# Antibody Fv designs against a Bacteroidia DUF721 domain-containing protein

Target sequence: MRKRNTESIGEVLRQFFEENQFFKRKFAESRAVTGWSKLLGSMISSYTTNIYLRNGVLYVSLSSSVLRSELMMAKDKLIAKLNEHAGMPVVNDIVFR

Starting Fv, with heavy (H:) and light (L:) chains each numbered sequentially: VH: QVQLQQSGPELVRPGASVKMSCKASGYSDDQYGSHWVKQRPGQALEWIGMIIMEIGMVTLNQKFRGKATLNVDKSSNTAYMQLSSLTSEDSAVYYCAREGDDNEYWGQGTTLTVSS VL: DIQMTQSPASLSASVGETVTITCRASENIGSSLTWYQQKQGKSPQLLVYNANNLVEGVPSRFSGSGSGTQFSLKINSLQPEDFGGYFCQHIFDPPFTFGGGTKLEVK

A model of the two together, with the target as the first chain:
Amino acid sequence: MRKRNTESIGEVLRQFFEENQFFKRKFAESRAVTGWSKLLGSMISSYTTNIYLRNGVLYVSLSSSVLRSELMMAKDKLIAKLNEHAGMPVVNDIVFR
Amino acid sequence: QVQLQQSGPELVRPGASVKMSCKASGYSDDQYGSHWVKQRPGQALEWIGMIIMEIGMVTLNQKFRGKATLNVDKSSNTAYMQLSSLTSEDSAVYYCAREGDDNEYWGQGTTLTVSS
Amino acid sequence: DIQMTQSPASLSASVGETVTITCRASENIGSSLTWYQQKQGKSPQLLVYNANNLVEGVPSRFSGSGSGTQFSLKINSLQPEDFGGYFCQHIFDPPFTFGGGTKLEVK
Repeated sequence: MRKRNTESIGEVLRQFFEENQFFKRKFAESRAVTGWSKLLGSMISSYTTNIYLRNGVLYVSLSSSVLRSELMMAKDKLIAKLNEHAGMPVVNDIVFR
Repeated sequence: QVQLQQSGPELVRPGASVKMSCKASGYSDDQYGSHWVKQRPGQALEWIGMIIMEIGMVTLNQKFRGKATLNVDKSSNTAYMQLSSLTSEDSAVYYCAREGDDNEYWGQGTTLTVSS
Repeated sequence: DIQMTQSPASLSASVGETVTITCRASENIGSSLTWYQQKQGKSPQLLVYNANNLVEGVPSRFSGSGSGTQFSLKINSLQPEDFGGYFCQHIFDPPFTFGGGTKLEVK
């Protein structure tokens, strides 16, 4: 449905491009979160009690203190792999709880 | 269907090192943790450690620090374990196991005999 | 490290009997306990995960129960193929230690 016919062609193209980038980012963010289990498997996922992405930070709660510590030391590699899986850089940091 | 093929039996002298392999076959991209387990004759299983195939993260039982080294080659879907400074206490069957989405796969075992 | 104490170490029973094997964890592991069967000369086979979930294809005469520190594997109406070794393992926090095992032998 068109708004009023006062919109320029430039405005319509800009709105389309901005909406497309928004959806691309939302899909990439979703893939980054699902990438946790895809990269680490069902066993590590079974220790993950909560996981979400907010403002470029992935928050992960783990019930195993040893695995939390090991994963924390692997943070940089995890970020790289999660962004590779996501298809764009949506994870800037991981916070382990 | 995933199958794990382990390398063949090894007979080695004390003080040597040995490298065992565990190759997964079958079409699947959802294999994740590779575990190694030791079993001496008539004894319980001992968990040696695991390595996450995709990121190379190793979690090792402290009992095996300095003894066991875990590695992976993702391109060949193969996990490796090296045992160093071998003694008769290292004589055992060594199993690899691979964690999947809904399953757990075990290799046939590799027999290591350390003999003077 | 979490210690797993499995009992009995050996058990003699007849076909058709019901047997129970127990594992005790040295600390609370929730439900993070697996049971394996190991036939002589073979690799272990997973029977039960998460304390009470039977692996697909495992006969329903097998059942796992327990949580926290006390766990049991029950085998109703033993069949000839049920004789062999049984092990528990916790997967709560590394190292993932095994129980000492139970040899189930025909009487």

All structures and outcomes here come from computational prediction, and none has been tested experimentally.

## H:Y32R + L:F96L

What happens when two aromatic residues give way to arginine and leucine?

Predicted binding is essentially unchanged, so the starting Fv remains the template, the best design so far. H:Tyr32 in CDR-H1 lies against target Leu40 and Gly41 (residues without a prefix are always the target's). Arginine keeps that footing, reaches Leu39 and hydrogen-bonds to the backbone of Ser37 and Lys38. In CDR-L3, L:Leu96 touches Met43 as the phenylalanine does. The added contacts bring no net gain, though one substitution could be offsetting the other.

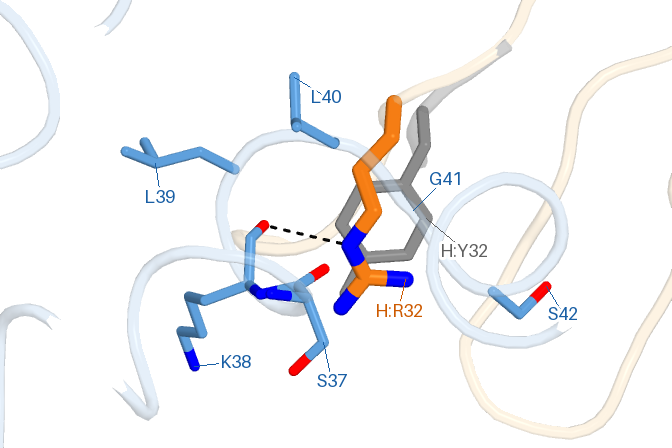
H:Y32R beside target Ser37 to Ser42, with the old side chain in gray, the new one in orange and target residues in blue. Throughout, dashed lines are the polar contacts of just the one model drawn; the text goes by what most predictions agree on, which may be fewer bonds.

## H:T59D + L:P94I

How do an acid in CDR-H2 and isoleucine in CDR-L3 fare?

The predicted effect is strongly negative, and no reliable pose emerges. In the template, H:Thr59 grazes Val66, Leu67 and Glu70, while L:Pro94 rests on Val66 and Leu67. Aspartate would bring negative charge near Glu70, and losing proline may loosen the light-chain loop. Either could account for the result.

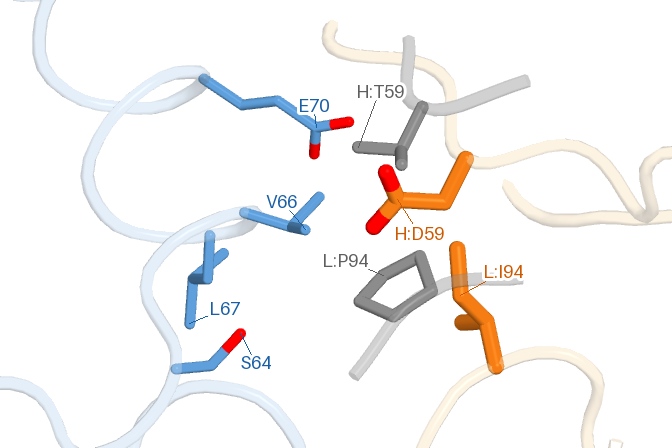
L:P94I and H:T59D with target Ser64, Val66, Leu67 and Glu70.

## H:D29S + H:E54K

What follows from removing one negative charge and reversing another?

This design comes out behind in the prediction, with an uncertain placement. H:Asp29 in CDR-H1 only brushes Lys38, but H:Glu54 in CDR-H2 touches Leu39 and forms a salt bridge with Lys81. Lysine would turn that attraction into repulsion, in a region where framework H:Lys74 already sits close to Lys81.

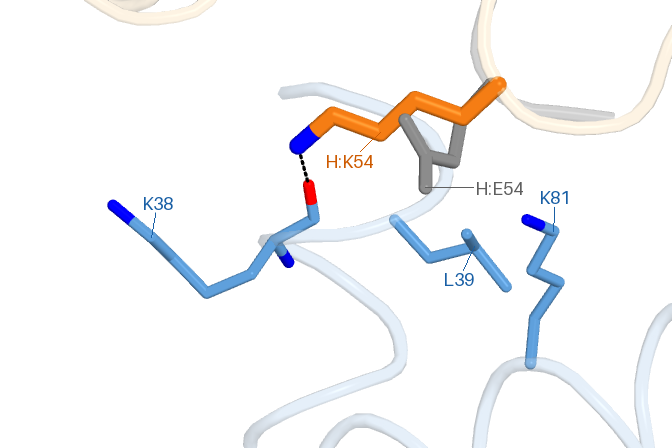
H:E54K with target Lys38, Leu39 and Lys81.

## H:E54F + L:P94Y

What do aromatic rings do at these two positions?

Predicted binding is greatly reduced. With no dependable pose, only the old contacts offer clues. Phenylalanine cannot pair with Lys81 as H:Glu54 does, and tyrosine may be too bulky for the place L:Pro94 occupies against Val66 and Leu67. A hydrophobic neighbor does not guarantee room for a ring.

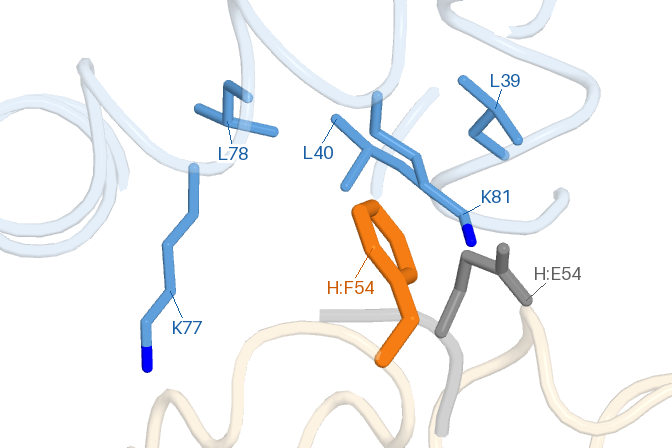
H:E54F with target Leu39, Leu40, Lys77, Leu78 and Lys81.

## H:G33D + L:I91R

What comes of adding an acid to CDR-H1 and a base to CDR-L3?

The pair is computed to be favorable and becomes the template. H:Gly33 has no consistent target contact, whereas aspartate lightly touches Leu40 and Met43. L:Arg91 keeps the hydrogen bond that isoleucine makes to Tyr47 through its own backbone. These small differences do not explain the gain, and neither substitution can be credited alone.

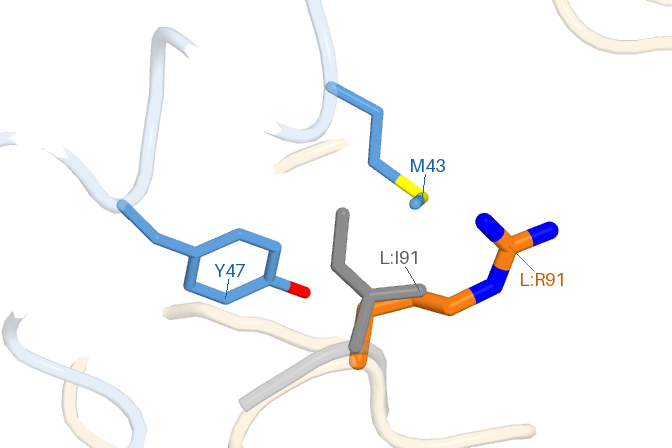
L:I91R with target Met43 and Tyr47.

## H:Y32P + L:R91D

How does the template respond to proline in CDR-H1 and a charge reversal in CDR-L3?

The predicted effect is negative. H:Pro32 still meets Leu40 and Gly41, and L:Asp91 retains the backbone bond to Tyr47. Nearby, however, L:Asp93 loses its hydrogen bond to the Ser65 backbone. A second acid so close may disturb that loop, although proline's constraint on CDR-H1 could also contribute.

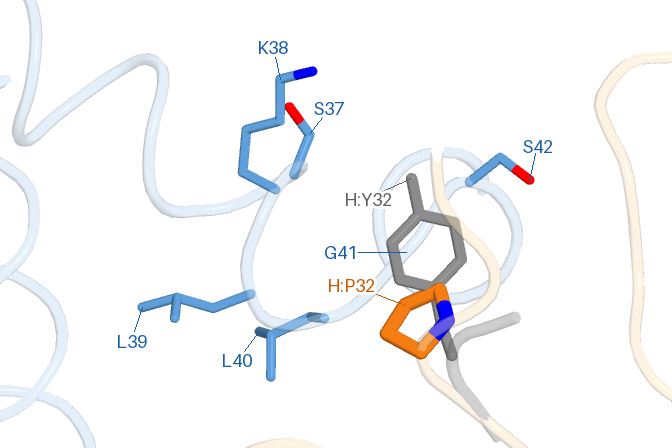
H:Y32P with target Ser37 to Ser42.

## L:R91D + L:F96Y

What if that charge reversal is paired with an extra hydroxyl in the same loop?

The design falls far behind in the prediction and cannot be placed with confidence. In the template, L:Arg91 bonds to Tyr47 through its backbone and L:Phe96 just reaches the same residue. Tyrosine's hydroxyl may lack a partner there. L:Asp91 is common to this design and the previous one, which casts suspicion on it without isolating it.

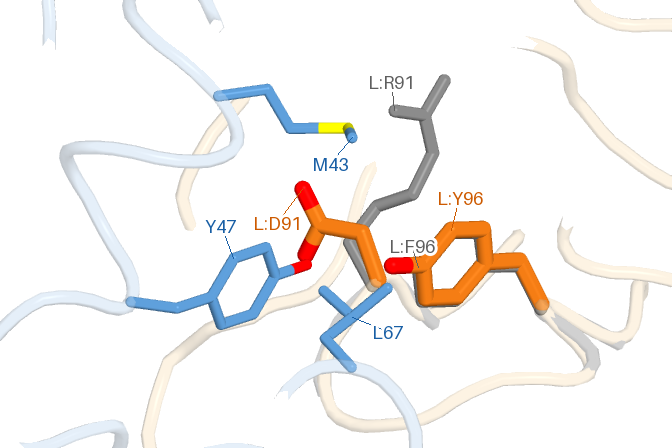
L:R91D and L:F96Y laid onto the template's pose, with target Met43, Tyr47 and Leu67.

## H:I55E + L:F92I

What is the effect of glutamate in CDR-H2 together with a smaller hydrophobe in CDR-L3?

The combination is computed to be highly unfavorable, leaving no trustworthy pose. H:Ile55 leans on Leu78 and hydrogen-bonds to Lys77 through its backbone, while L:Phe92 only skims Tyr47 and Ser64. Despite the nearby lysines, glutamate probably suits the site poorly, since it puts charge against a leucine.

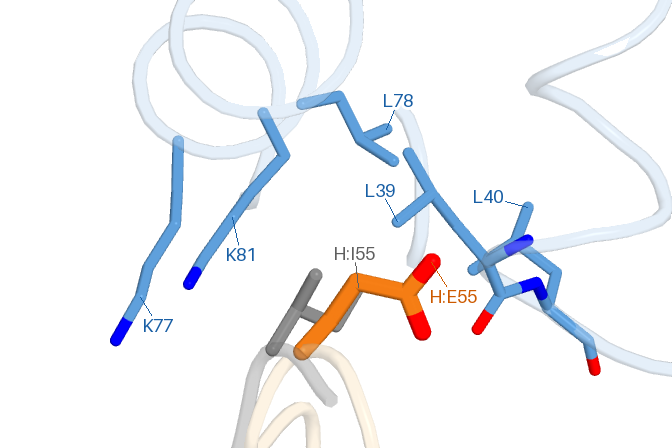
H:I55E overlaid on the template's pose, with target Leu39, Leu40, Lys77, Leu78 and Lys81.

## H:H35I + H:I55D

How does a shorter acid at that site fare alongside isoleucine in CDR-H1?

Predicted binding is sharply reduced, and the pose is unresolved. Aspartate, like glutamate, would take away the nonpolar surface that H:Ile55 offers Leu78. H:His35 touches Met43 only lightly, but this position typically lies near the junction of the two variable domains, so replacing it may act indirectly.

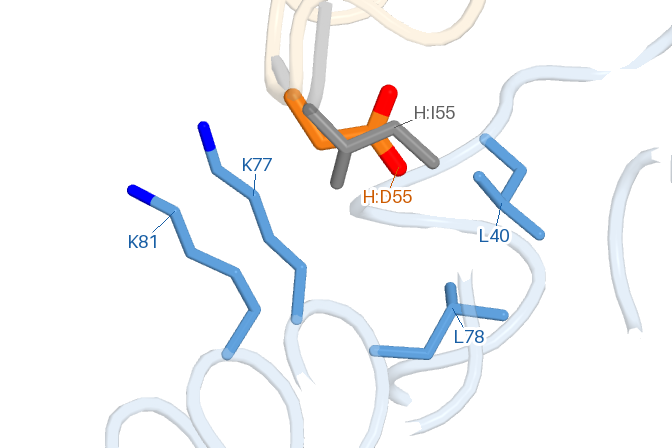
H:I55D overlaid on the template's pose, with target Leu40, Lys77, Leu78 and Lys81.

## H:H35F + H:T59Y

What happens when two lightly engaged residues become larger aromatics?

The prediction puts this design far behind, with no convincing arrangement of the complex. H:His35 is at the edge of Met43, and H:Thr59 at the edge of Val66, Leu67 and Glu70. Larger rings could crowd either site, so light contact need not mean spare space.

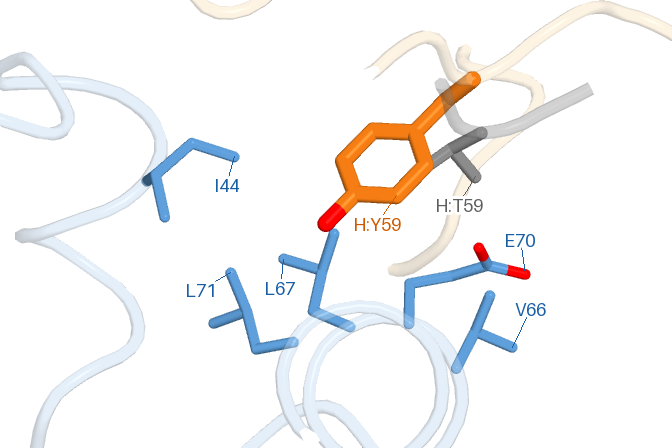
H:T59Y with target Ile44, Val66, Leu67, Glu70 and Leu71.

## H:Y32H + H:V58L

What do a smaller ring in CDR-H1 and a longer aliphatic chain in CDR-H2 achieve?

These substitutions are computed to be unfavorable. H:His32 keeps tyrosine's contacts with Leu40 and Gly41, H:Leu58 brushes Glu70 as valine does, and H:Asp33 even settles against Met43. The contacts offer no clear reason for the decline.

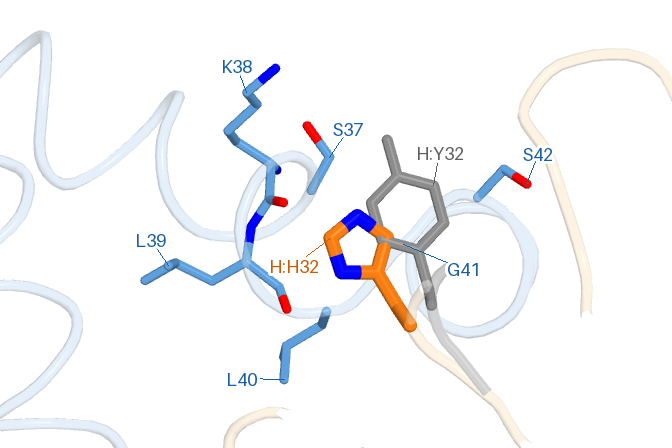
H:Y32H with target Ser37 to Ser42.

## H:G100Y + L:D93A

What results from enlarging a CDR-H3 glycine while trimming a CDR-L3 aspartate?

The predicted effect is large and negative, and no pose is well supported. In the template, L:Asp93 hydrogen-bonds to Ser64 and Ser65 and to the backbone of Ser65 and Val66, a network that alanine's methyl group cannot sustain. H:Gly100 bonds to Ser42 through its backbone, a close approach that tyrosine may obstruct.

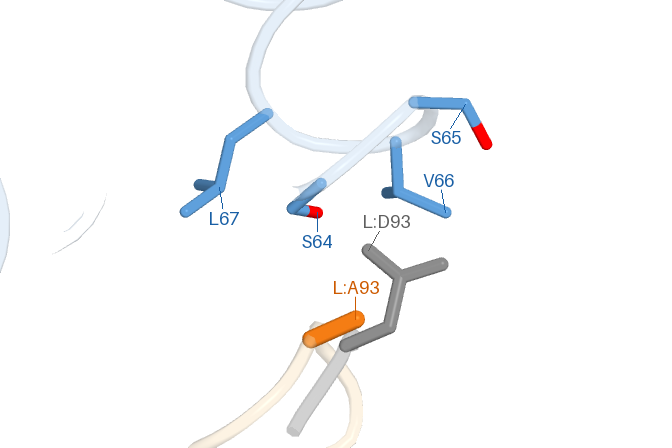
L:D93A with target Ser64, Ser65, Val66 and Leu67.

## H:I52V + H:E99L

How do a shorter side chain in CDR-H2 and leucine in CDR-H3 affect the interface?

The design comes out far ahead in the prediction and becomes the template. H:Leu99 lies against Met43 as glutamate does, but plausibly suits it better, since no charge has to be shielded from water. H:Val52 keeps Leu40 and gives up Ile44.

Elsewhere, H:Ile55 gains Leu39, H:Asp101 gains Ser46 and L:Arg91 gains Met43, suggesting a closer overall fit. The salt bridge from H:Glu54 to Lys81 disappears, so it seems dispensable here. The benefit belongs to the pair, as neither substitution is tried alone.

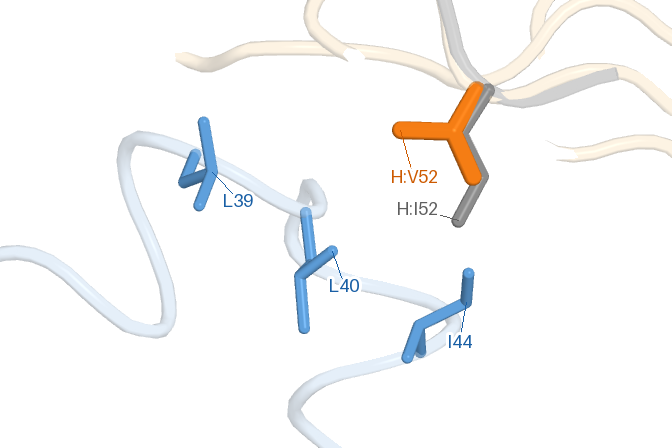
H:I52V with target Leu39, Leu40 and Ile44.

## H:D30E + L:D93G

What if one aspartate is lengthened and another replaced by glycine?

Predicted binding is reduced. H:Asp30 in CDR-H1 hydrogen-bonds to Ser42, whereas the longer glutamate merely brushes it. L:Gly93 loses the hydrogen bonds along Ser64 to Val66, retaining only faint contact with Tyr47 and Ser64, and H:Asp101 slips off Ser46. Both aspartates appear well matched to their serine partners.

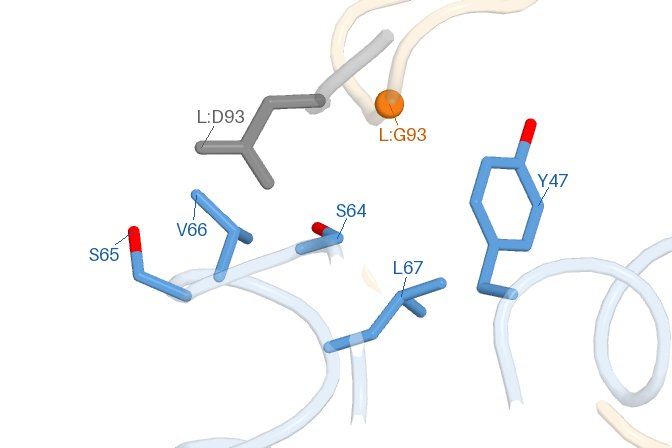
L:D93G with target Tyr47 and Ser64 to Leu67.

## H:D30H + H:M57D

What follows when histidine enters CDR-H1 and aspartate enters CDR-H2?

This pair is computed to be very unfavorable. H:Met57 spans Glu70, Leu71 and Ala74; aspartate keeps only the packing with Ala74 and brings its charge close to Glu70, where repulsion is likely. H:His30 loses the bond to Ser42 and finds no steady replacement. H:Ile55 also parts from Leu39, and H:Asp101 loses its backbone bond to Ser42 and its contact with Ser46.

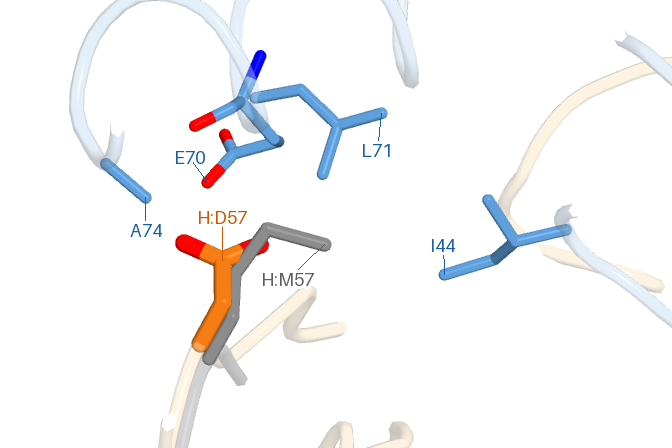
H:M57D with target Ile44, Glu70, Leu71 and Ala74.

## H:M57F + L:F92S

How does adding a ring to CDR-H2 while removing one from CDR-L3 turn out?

It comes out behind in the prediction. H:Phe57 keeps methionine's partners and adds Ile44, H:Thr59 gains a hydrogen bond to Glu70, and L:Ser92 stays marginal, like the phenylalanine it replaces. Yet H:Ile55 leaves Leu78, and H:Asp101 again loses its backbone bond to Ser42 and its contact with Ser46. The rigid ring may win local contacts at the expense of the wider fit.

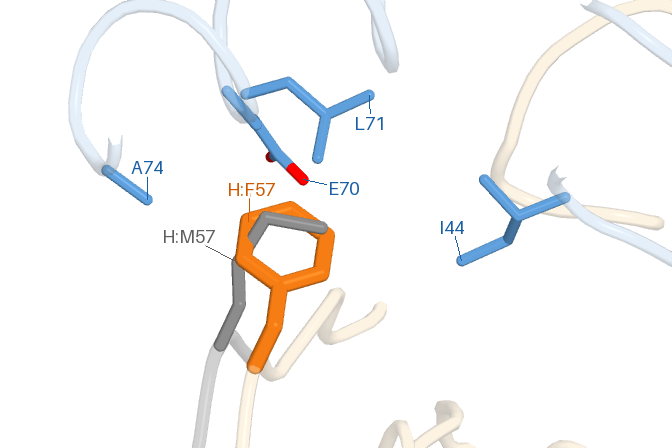
H:M57F with target Ile44, Glu70, Leu71 and Ala74.

## H:T59L + L:F96L

What does leucine do at both of these positions?

Predicted binding is greatly reduced. H:Leu59 presses on Glu70, which threonine only grazes, and L:Leu96 holds Met43 but loses phenylalanine's contact with Tyr47. The salt bridge to Lys81 returns, while H:Asp33 leaves Ile44, H:Ile55 leaves Leu39 and H:Asp101 loses its backbone bond to Ser42.

L:F96L is also part of the neutral first design, which might point to H:Leu59 as the cause. However, L:Phe96 rests against Tyr47 in this template and not in the starting one, so its ring may now matter more.

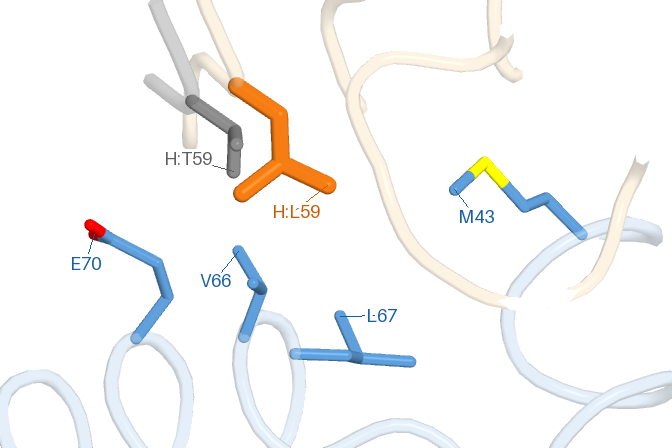
H:T59L with target Met43, Val66, Leu67 and Glu70.

## The resulting Fv

The best design carries H:G33D + H:I52V + H:E99L + L:I91R. Its predicted binding is greatly improved over the start, and its interface is modeled with confidence.

Final sequence: VH: QVQLQQSGPELVRPGASVKMSCKASGYSDDQYDSHWVKQRPGQALEWIGMIVMEIGMVTLNQKFRGKATLNVDKSSNTAYMQLSSLTSEDSAVYYCARLGDDNEYWGQGTTLTVSS VL: DIQMTQSPASLSASVGETVTITCRASENIGSSLTWYQQKQGKSPQLLVYNANNLVEGVPSRFSGSGSGTQFSLKINSLQPEDFGGYFCQHRFDPPFTFGGGTKLEVK

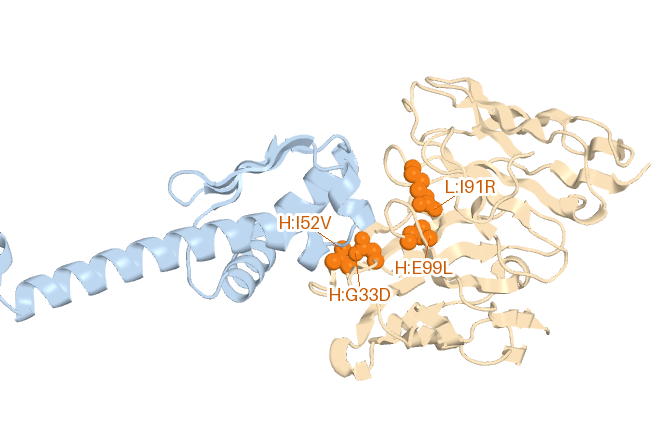
The final complex, with the target in pale blue, the binder in pale orange and side chains that differ from the start as orange spheres.

## What this target wants from a binder

Because the substitutions come in pairs, preferences at single positions are inferences. The predictions favor nonpolar cover for the target's helical hydrophobic residues: H:Leu99 and L:Phe96 on Met43, a compact H:Val52 on Leu40, H:Ile55 on Leu39 and Leu78, and a flexible H:Met57 across Leu71 and Ala74. L:Pro94 covers Val66 and Leu67. H:Asp33 by Ile44 and L:Arg91 by Met43 and Tyr47 are favored together, for reasons that remain unclear.

At the serines, the predictions favor short hydrogen-bonding side chains, with H:Asp30 facing Ser42 and L:Asp93 facing Ser64 and Ser65. The backbone bond from H:Asp101 to Ser42 also appears worth preserving.

They disfavor designs with acids at H:55, H:57, H:59 or L:91, lysine at H:54, larger residues at H:59 or H:100, or replacements for H:His35, L:Asp93 or L:Pro94. An extra contact or salt bridge appears to count for less than keeping the whole interface seated.